# Side-chain substitutions in a minibinder against a bacterial START domain protein

The starting design was a 68-residue minibinder that laid two helices against its target, a bacterial START domain-containing protein. All structures and outcomes described here were predicted by computation, and none has been tested experimentally.

Target sequence: MIRHVCLLVLVLFVSTGQTFAGEIGQGWKPAKHGDGIHVYTRPSADSPSDDFLGVTDVDAPAKVILEVFRDTPSFPQWFGFCWDILLISRTSENHEIVYFILATPWPVSDRDMIIDVVIDNRKEQGVTVISMNALKEEIVPEQKKYVRMTKLIGKAILTETGERSTHVTYEVNSDPAGYIPAAISNMLSKDQPYLTLKGLKEMVKNDKYYELAGIDR

Starting design: MLTRRERQEEFRDFLGDRYEEAARRVTSEEELYDLFMRAFRLNREFLRSRNRDDFDDFFDDFDDLFDR

Predicted starting complex, target first:
């Protein structure tokens, strides 16, 4: 009688390197695609706004993409609906707190949030995980012109697929903290991840990020 | 003389005010969203510009979007 050693190996494969491709059918519905970018949405359990997931391949090393994410002042140039961003503190190259302003269509009030950014660089696996989570602490006092978001969980996963190619997934679960018309919310949920990943593909073309990564173009 | 940061803030405030004025005249959510996307795209083009003194050029582009 042969033991079931293969079950342990199967469990290990399920836990490694996935990009949500194996989870696309977990309530995710196609919402937008173009330029090699695929966007999915699903109803949120805890929010009136849909969760979103963006997926693409980027023609750049993961280290170059990571330097774009570390360039906090650049976010308004590429990150979807980022109106402004300020660095509050940086305790290490892999941990910072930022103040983020999200633009919304009038008459919906713009949102602000305090984001804890943590980078987990799993070099042996060729995977980098960038976690972006809203904080409830009033490190920046509430501003009259903004609606403060305190419930947002964001994750970007960079998976090396070649020397100069990276698979990128970008997922956000959020509560907009106030009223947004359903049609506007649905459009924002599709376009935020699309614009972010499209912008990322453009930003990696700037030689500065290769220089910061220590990689010849 | 304004710093680059201060000019960016001035442009965002100007663009936001003009967008809100135009948005009040729009009666459908789809048109409102299109107007928002145009305004947001213009702001991103301004931020990517290396010519820090092109404020009036970007304002003219905004007026063209809404006066036709």
């Amino acid at each position: 009688m042969i033991r079931h050693v293969c079950l342990l190996v199967l469990v290990l494969f399920v836990s490694t390197g996935q990009t949500f491709a194996g989870e696309i059918g977990q309530g995710w519905k196609p919402a937008k695609h173009g330029d090699g970018i695929h966007v999915y949405t699903r109803p949120s359990a805890d929010s009136p706004s849909d969760d979103f997931l963006g997926v693409t391949d980027v023609d750049a090393p993961a280290k170059v993409i990571l330097e774009v994410f570390r360039d906090t002042p650049s976010f308004p140039q590429w990150f979807g609906f980022c109106w402004d961003i300020l660095l509050i503190s940086r305790t290490s190259e892999n941990h910072e707190i930022v103040y983020f302003i999200l633009a919304t269509p009038w008459p919906v009030s713009d949102r602000d949030m305090i984001i804890d950014v943590v980078i987990d660089n799993r070099k042996e696996q060729g995977v980098t995980v960038i976690s972006m989570n809203a904080l409830k602490e009033e490190i920046v006092p509430e501003q009259k012109k903004y609606v403060r978001m305190t419930k947002l969980i964001g994750k970007a996963i960079l998976t090396e697929t070649g020397e100069r190619s990276t698979h990128v997934t970008y997922e956000v679960n959020s509560d907009p903290a106030g009223y947004i018309p359903a049609a506007i919310s649905n459009m924002l949920s599709k376009d935020q991840p699309y614009l972010t990943l499209k912008g990322l593909k453009e930003m990696v073309k700037n030689d500065k990020y290769y220089e910061l990564a220590g990689i010849d173009r | 003389m304004l710093t680059r940061r201060e000019r960016q803030e001035e442009f965002r405030d100007f663009l936001g005010d003009r967008y809100e004025e135009a948005a009040r005249r729009v009666t459908s959510e789809e048109e409102l969203y299109d107007l928002f996307m145009r305004a947001f795209r213009l702001n991103r083009e301004f931020l990517r510009s290396r010519n820090r003194d092109d404020f009036d050029d970007f304002f003219d582009d905004f007026d063209d979007l809404f006066d036709r």

On the binder's first helix, Arg5 and Arg12 formed salt bridges with target Asp84, which also lay near the like-charged binder Glu9. Binder Tyr19, Glu20, Ala23 and Arg24, joined by Leu32 of the second helix, gathered around Trp106 in a target loop. Along the second helix, Tyr33 hydrogen-bonded to target Met187 and Asp191, while Phe36, Met37, Phe40 and Asn43 covered a largely nonpolar surface that included target Phe81, Trp83 and Ala103. Farther along, binder Arg44, Leu47 and Arg48 met the region around target Pro76 and Gln77.

1. Versus the starting design, Y19F was predicted to bind about equally well. Removing the hydroxyl from this first-helix residue cost a hydrogen bond to the backbone of target Trp106, but the ring still rested against target Pro105 and Trp106. A new hydrogen bond from binder Glu20 to Trp106 may have compensated. The substitution was not kept.

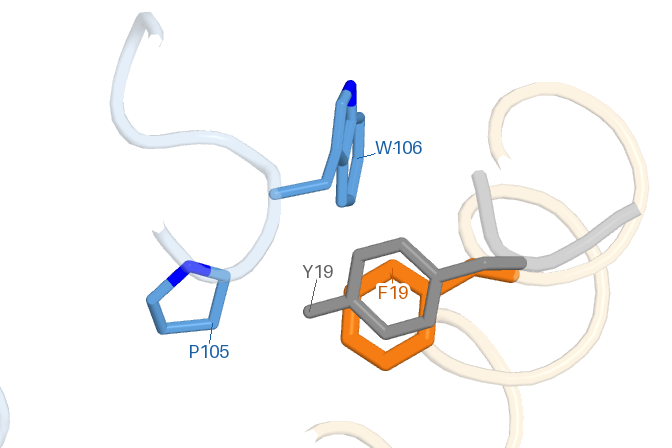
Y19F beside target Pro105 and Trp106, with the old side chain in gray, the new one in orange and target residues in blue. Throughout, dashed lines are the polar contacts of just the one model drawn; the text counts only contacts that most of the models share.

2. F36W+N43M, on the second helix, was predicted to leave binding essentially unchanged. Trp36 kept the phenylalanine's contacts with target Phe81, Ala103, Thr104 and Pro105 and also reached Leu188, while Met43 lay against target Trp83 as the asparagine had. There was apparently room for a larger ring at position 36, but the pair brought no advantage and was set aside.

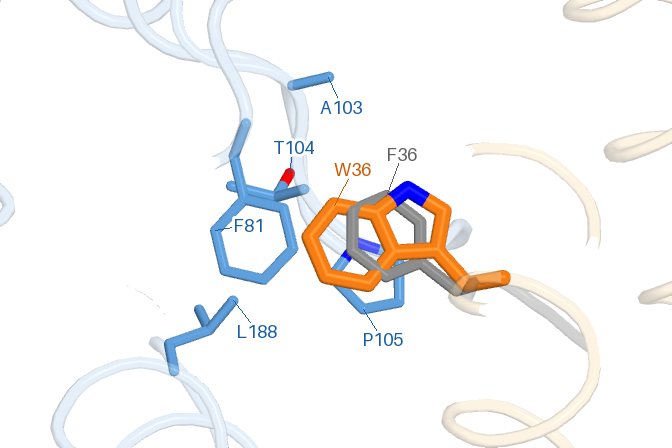
F36W with target Phe81, Ala103, Thr104, Pro105 and Leu188.

3. E20A made the binder a worse partner for the target in the prediction. Glu20, on the first helix, had leaned against target Trp106, and the variant could not be placed reliably. Alanine may have covered too little of the indole ring, or the lost charge may have mattered. The starting design remained the current lead.

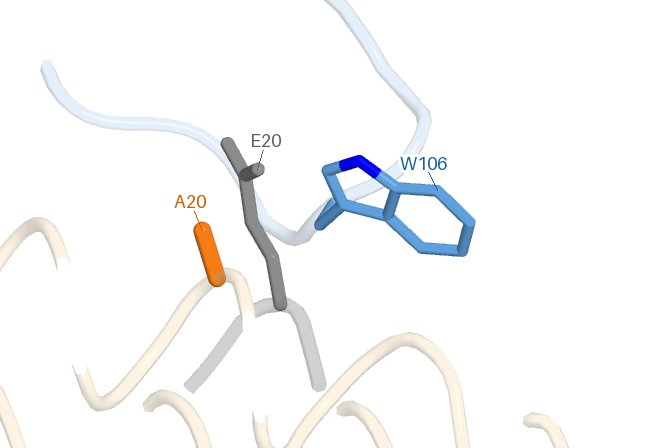
E20A next to target Trp106.

4. Variant L15F+F40M was computed to be affinity-enhancing. On the first helix, Leu15 had only grazed target Trp83, whereas Phe15 settled against it. On the second, Met40 kept the contacts with target Phe81 and Ala103 but gave up Cys82 and Trp83. Binder Arg5 and Arg12 lost their salt bridges to target Asp84. A better nonpolar fit may have outweighed these losses, though neither substitution could be credited alone. The variant became the current lead.

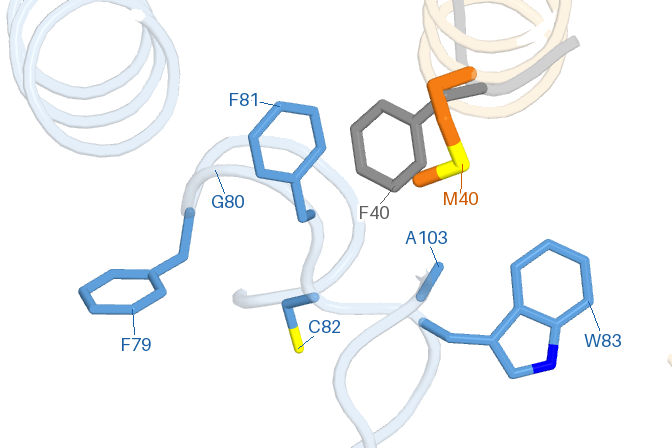
F40M among target Phe81, Cys82, Trp83 and Ala103.

5. There was reason to expect that F36T+R44L made binding far weaker. Binder Phe36 had covered target Phe81 and the stretch from Ala103 to Pro105, and Arg44 had touched target Gln77. No dependable arrangement emerged for the variant. A small, β-branched threonine would be a poor replacement for a buried ring in a helix, but the loss of arginine may also have contributed. Both were discarded.

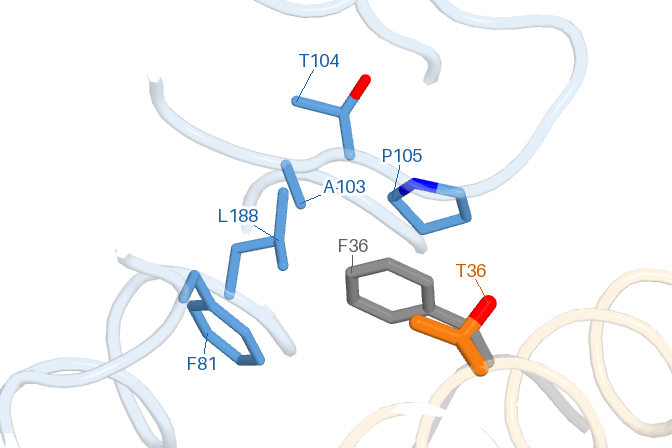
F36T, laid onto the earlier design's pose, with target Phe81, Ala103, Thr104, Pro105 and Leu188.

6. With R24A+M37Y in place, the binder was expected to bind far worse, and its position on the target became uncertain. Binder Arg24 had flanked target Trp106, and Met37 had fitted among target Phe81, Asp191 and Leu195. A rigid tyrosine may not have suited the space occupied by flexible methionine, and alanine would have offered Trp106 less cover. The current lead was unchanged.

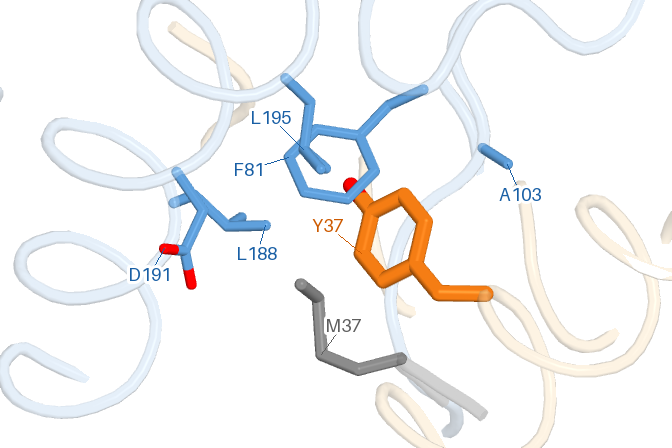
M37Y, superimposed on the earlier design's pose, with target Phe81, Asp191 and Leu195.

7. Versus the current lead, R12N was predicted to bind worse. Asn12 still touched target Trp83 but lacked the arginine's hydrogen bond to that residue's backbone, presumably because it was too short to reach. Binder Arg5 regained its salt bridge with target Asp84, which apparently did not make up the difference. Arg12 was retained.

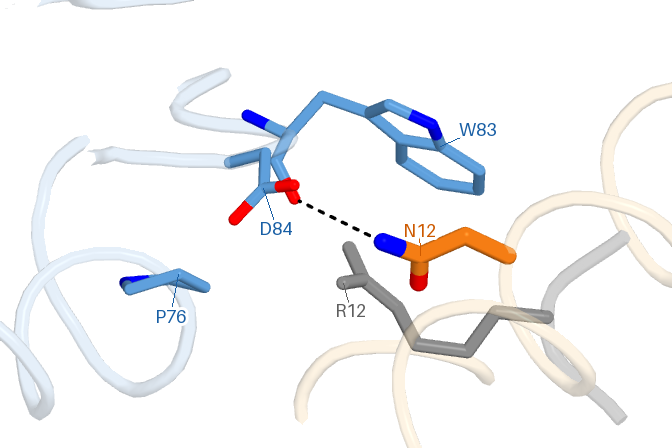
R12N with target Pro76, Trp83 and Asp84.

8. G16W+N43F was predicted to strengthen binding. Gly16, on the first helix, had made no lasting contact, and Trp16 just brushed target Asp110. Phe43 replaced a polar amide with an aromatic ring against target Trp83. Binder Arg12 recovered its salt bridge with target Asp84, while Tyr33 lost its close packing with target Asp191. Either better burial of Trp83 or a steadier helix without glycine could explain the gain. Both substitutions were carried forward.

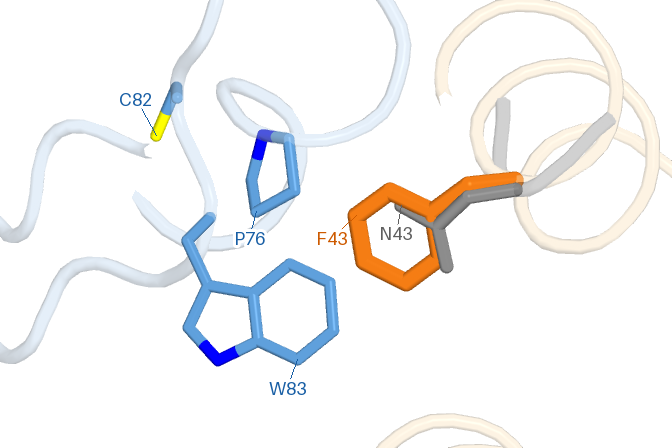
N43F with target Pro76, Cys82 and Trp83.

9. F15L+R50L made no appreciable difference to predicted binding. Restoring Leu15 loosened the contact with target Trp83, and in a binder loop Leu50 lost the arginine's glancing contact with target Asn206. Meanwhile binder Arg5 engaged target Asp84 and Leu86, and Tyr33 closed up against target Asp191. Phe15 thus seemed dispensable here, unless the other changes masked its loss. The current lead kept Phe15 and Arg50.

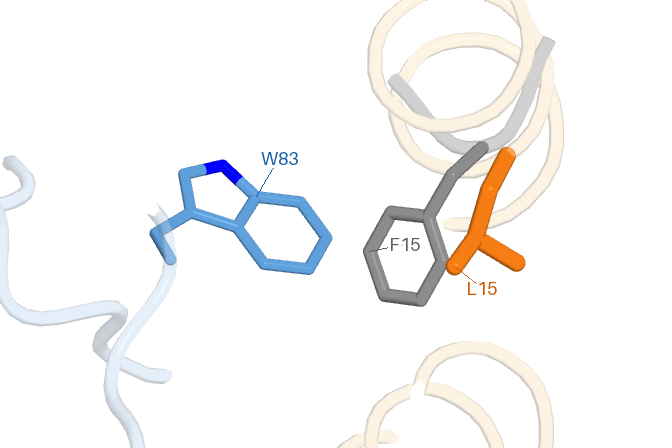
F15L beside target Trp83.

10. Variant R5N+R12M was computed to be affinity-lowering. Neither residue at binder position 5 held a stable contact. Met12 stayed against target Trp83 but could supply neither the hydrogen bond to its backbone nor the salt bridge to target Asp84, although binder Gln8 picked up a bond to that backbone. Together with round 7, this suggested that the guanidinium group of Arg12 mattered. The pair was dropped.

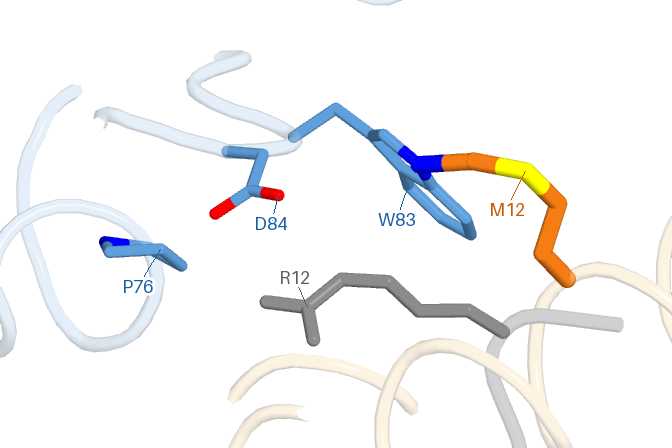
R12M with target Pro76, Trp83 and Asp84.

11. L32F+F43L was expected to make binding far weaker. Binder Leu32 had adjoined target Trp106 and Phe43 had adjoined target Trp83, so the contacts with both tryptophans changed at once, and the variant found no convincing placement. Crowding at position 32, lost aromatic surface at 43, or both may have been responsible. Neither substitution was kept.

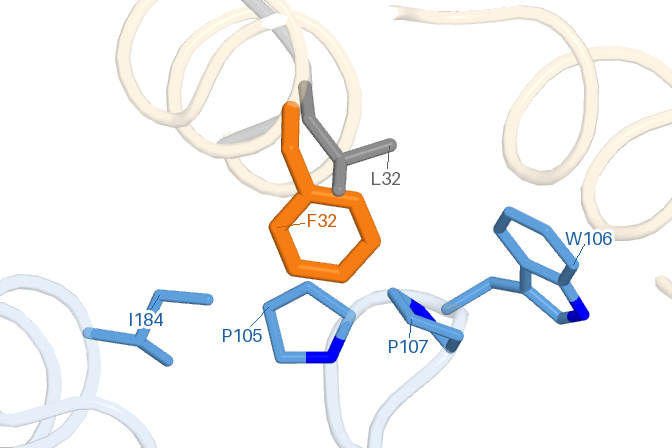
L32F, laid onto the earlier design's pose, with target Pro105, Trp106, Pro107 and Ile184.

12. With Y19M in place, the binder was predicted to bind better. The local contacts did not explain this: Met19 only skimmed target Trp106 and lacked the tyrosine's hydrogen bond, and binder Arg24 lost contact with the same ring. Earlier in the helix, Arg5 took over the salt bridge to target Asp84 from Arg12 and reached target Leu86, while Gln8 bonded to the backbone of target Trp83. A flexible methionine may have let the helix reseat itself. This variant became the current lead.

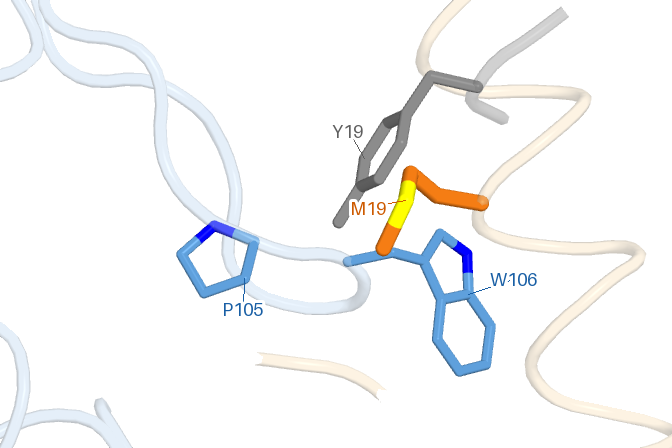
Y19M beside target Pro105 and Trp106.

13. Versus the current lead, E20Y bound worse in the prediction. Tyr20 lay against target Trp106 just as the glutamate had. Elsewhere, binder Glu9 came close to the like charge of target Asp84, and Arg12 lost a salt bridge it had been making with target Asp110. The larger ring may have nudged the helix into a poorer electrostatic position. Glu20 stayed.

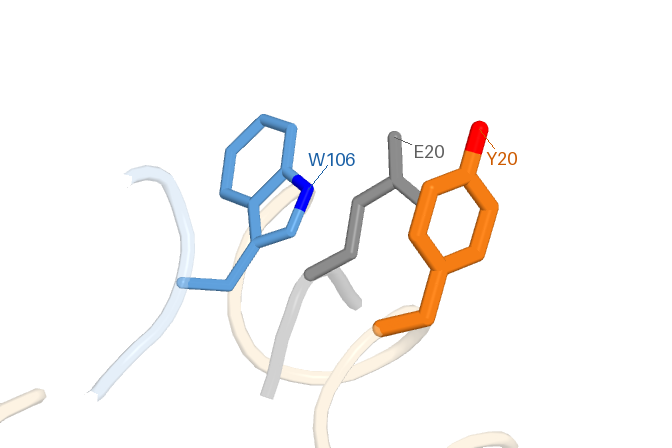
E20Y next to target Trp106.

14. L47A was predicted to weaken binding. Leu47, late in the second helix, had rested on target Pro76, and Ala47 touched both Pro76 and Gln77. Despite the added neighbor, a methyl group probably buried less of the proline ring than leucine did. The substitution was not adopted.

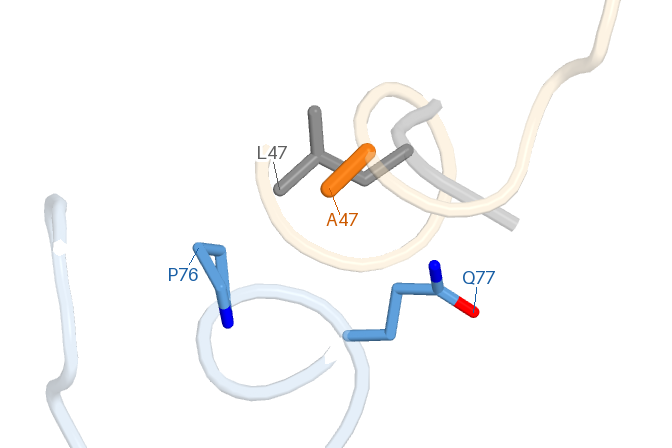
L47A with target Pro76 and Gln77.

15. Q8F made the binder a far worse partner in the prediction. Gln8, on the first helix, had lain against target Trp83 and hydrogen-bonded to its backbone, and the variant yielded no trustworthy complex. A phenyl ring cannot make that bond and may also have been too bulky beside the target strand. The current lead stood.

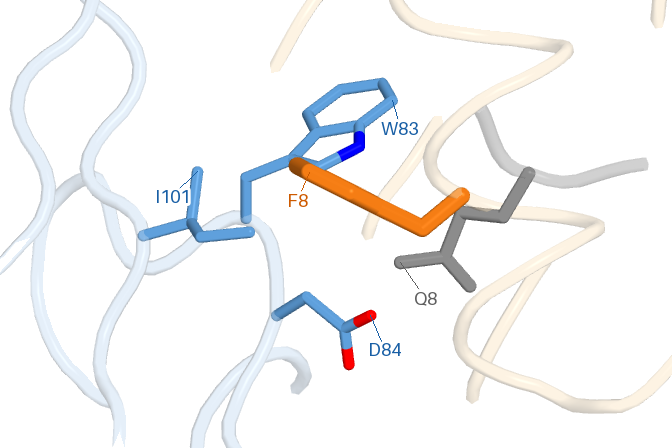
Q8F, superimposed on the earlier design's pose, with target Trp83, Asp84 and Ile101.

16. Variant E20L was computed to be affinity-lowering and was set aside. Leu20 preserved the contact with target Trp106, so the contacts gave no explanation. Since alanine, tyrosine and leucine had all fared worse, the charge or polarity of binder Glu20 seemed more important than its size.

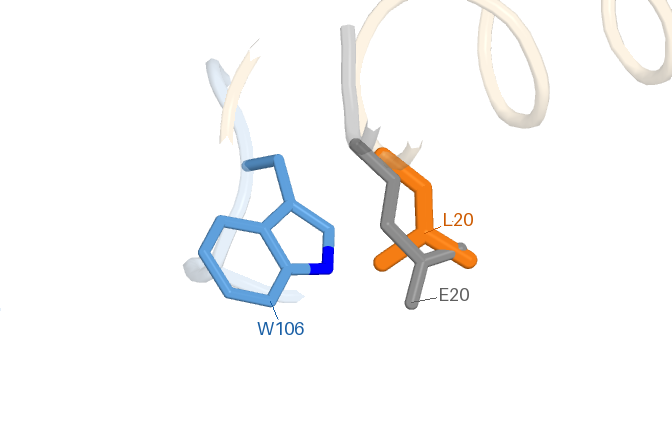
E20L next to target Trp106.

17. There was reason to expect that Q8R made binding stronger. Arg8 preserved the glutamine's interactions with target Trp83, added a hydrogen bond to it through the binder's own backbone, and lay along target Asp84 in a salt bridge. Unlike phenylalanine, a long, positively charged donor appeared to suit both the strand's backbone and its acidic side chain. Q8R was carried forward.

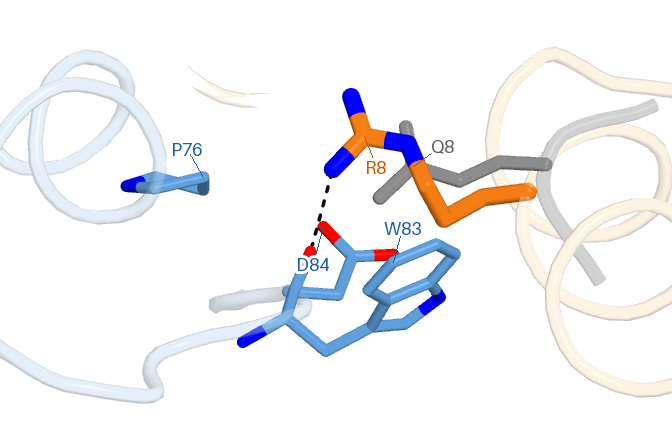
Q8R with target Pro76, Trp83 and Asp84.

18. With L47A in place, now alongside Arg8, the binder was expected to bind far worse. Ala47 again touched target Pro76 and Gln77, but distant contacts changed too. Binder Arg8 no longer nestled against target Asp84, Arg12 lost a hydrogen bond to the backbone of target Thr104, and Tyr33 left target Pro105. Binder Trp16 and Phe43 gained contacts with target Asp110 and Pro76, respectively. Leu47 may therefore have helped to seat the whole binder, and it was retained.

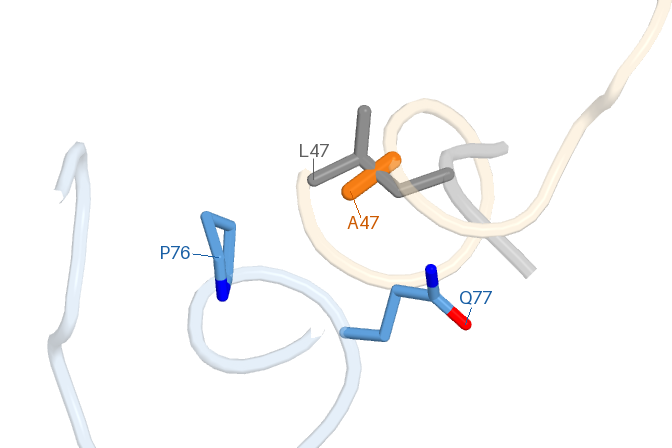
L47A beside target Pro76 and Gln77.

The best design was that of round 17. It carried Q8R+L15F+G16W+Y19M+F40M+N43F and was predicted to bind far better than the starting design, with a confidently modelled interface.

Final design: MLTRRERREEFRDFFWDRMEEAARRVTSEEELYDLFMRAMRLFREFLRSRNRDDFDDFFDDFDDLFDR

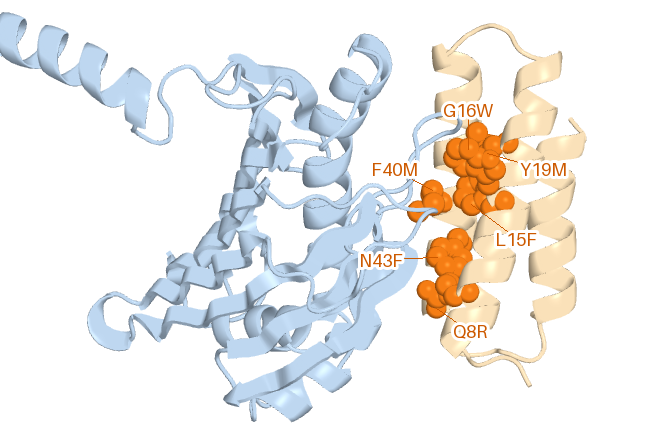
The final complex, with the target in pale blue, the binder in pale orange and side chains that differ from the start as orange spheres.

Against this target, the predictions favored long, positively charged hydrogen-bond donors early in the binder's first helix. In the final design, Arg5 and Arg8 paired with target Asp84, Arg8 also bonded to target Trp83, and Arg12 reached target Thr104 and Asp110. They also favored covering both target tryptophans: Trp83 with binder Phe11, Phe15, Met40 and Phe43, and Trp106 with binder Trp16, Met19, Glu20 and Ala23. Single substitutions supported methionine at 19 and glutamate at 20, whereas the gains at 15, 16, 40 and 43 came only in pairs.

On the second helix, the favored designs kept Tyr33 bonded to target Met187 and Asp191, an aromatic ring at 36 and a flexible methionine at 37 over target Phe81, and leucine at 47 against target Pro76. The predictions argued against phenylalanine at 8, uncharged replacements at 12 or 20, and trimming Leu47 to alanine. They also strongly disfavored F36T+R44L, R24A+M37Y and L32F+F43L, although the share of each substitution within those pairs remained unknown.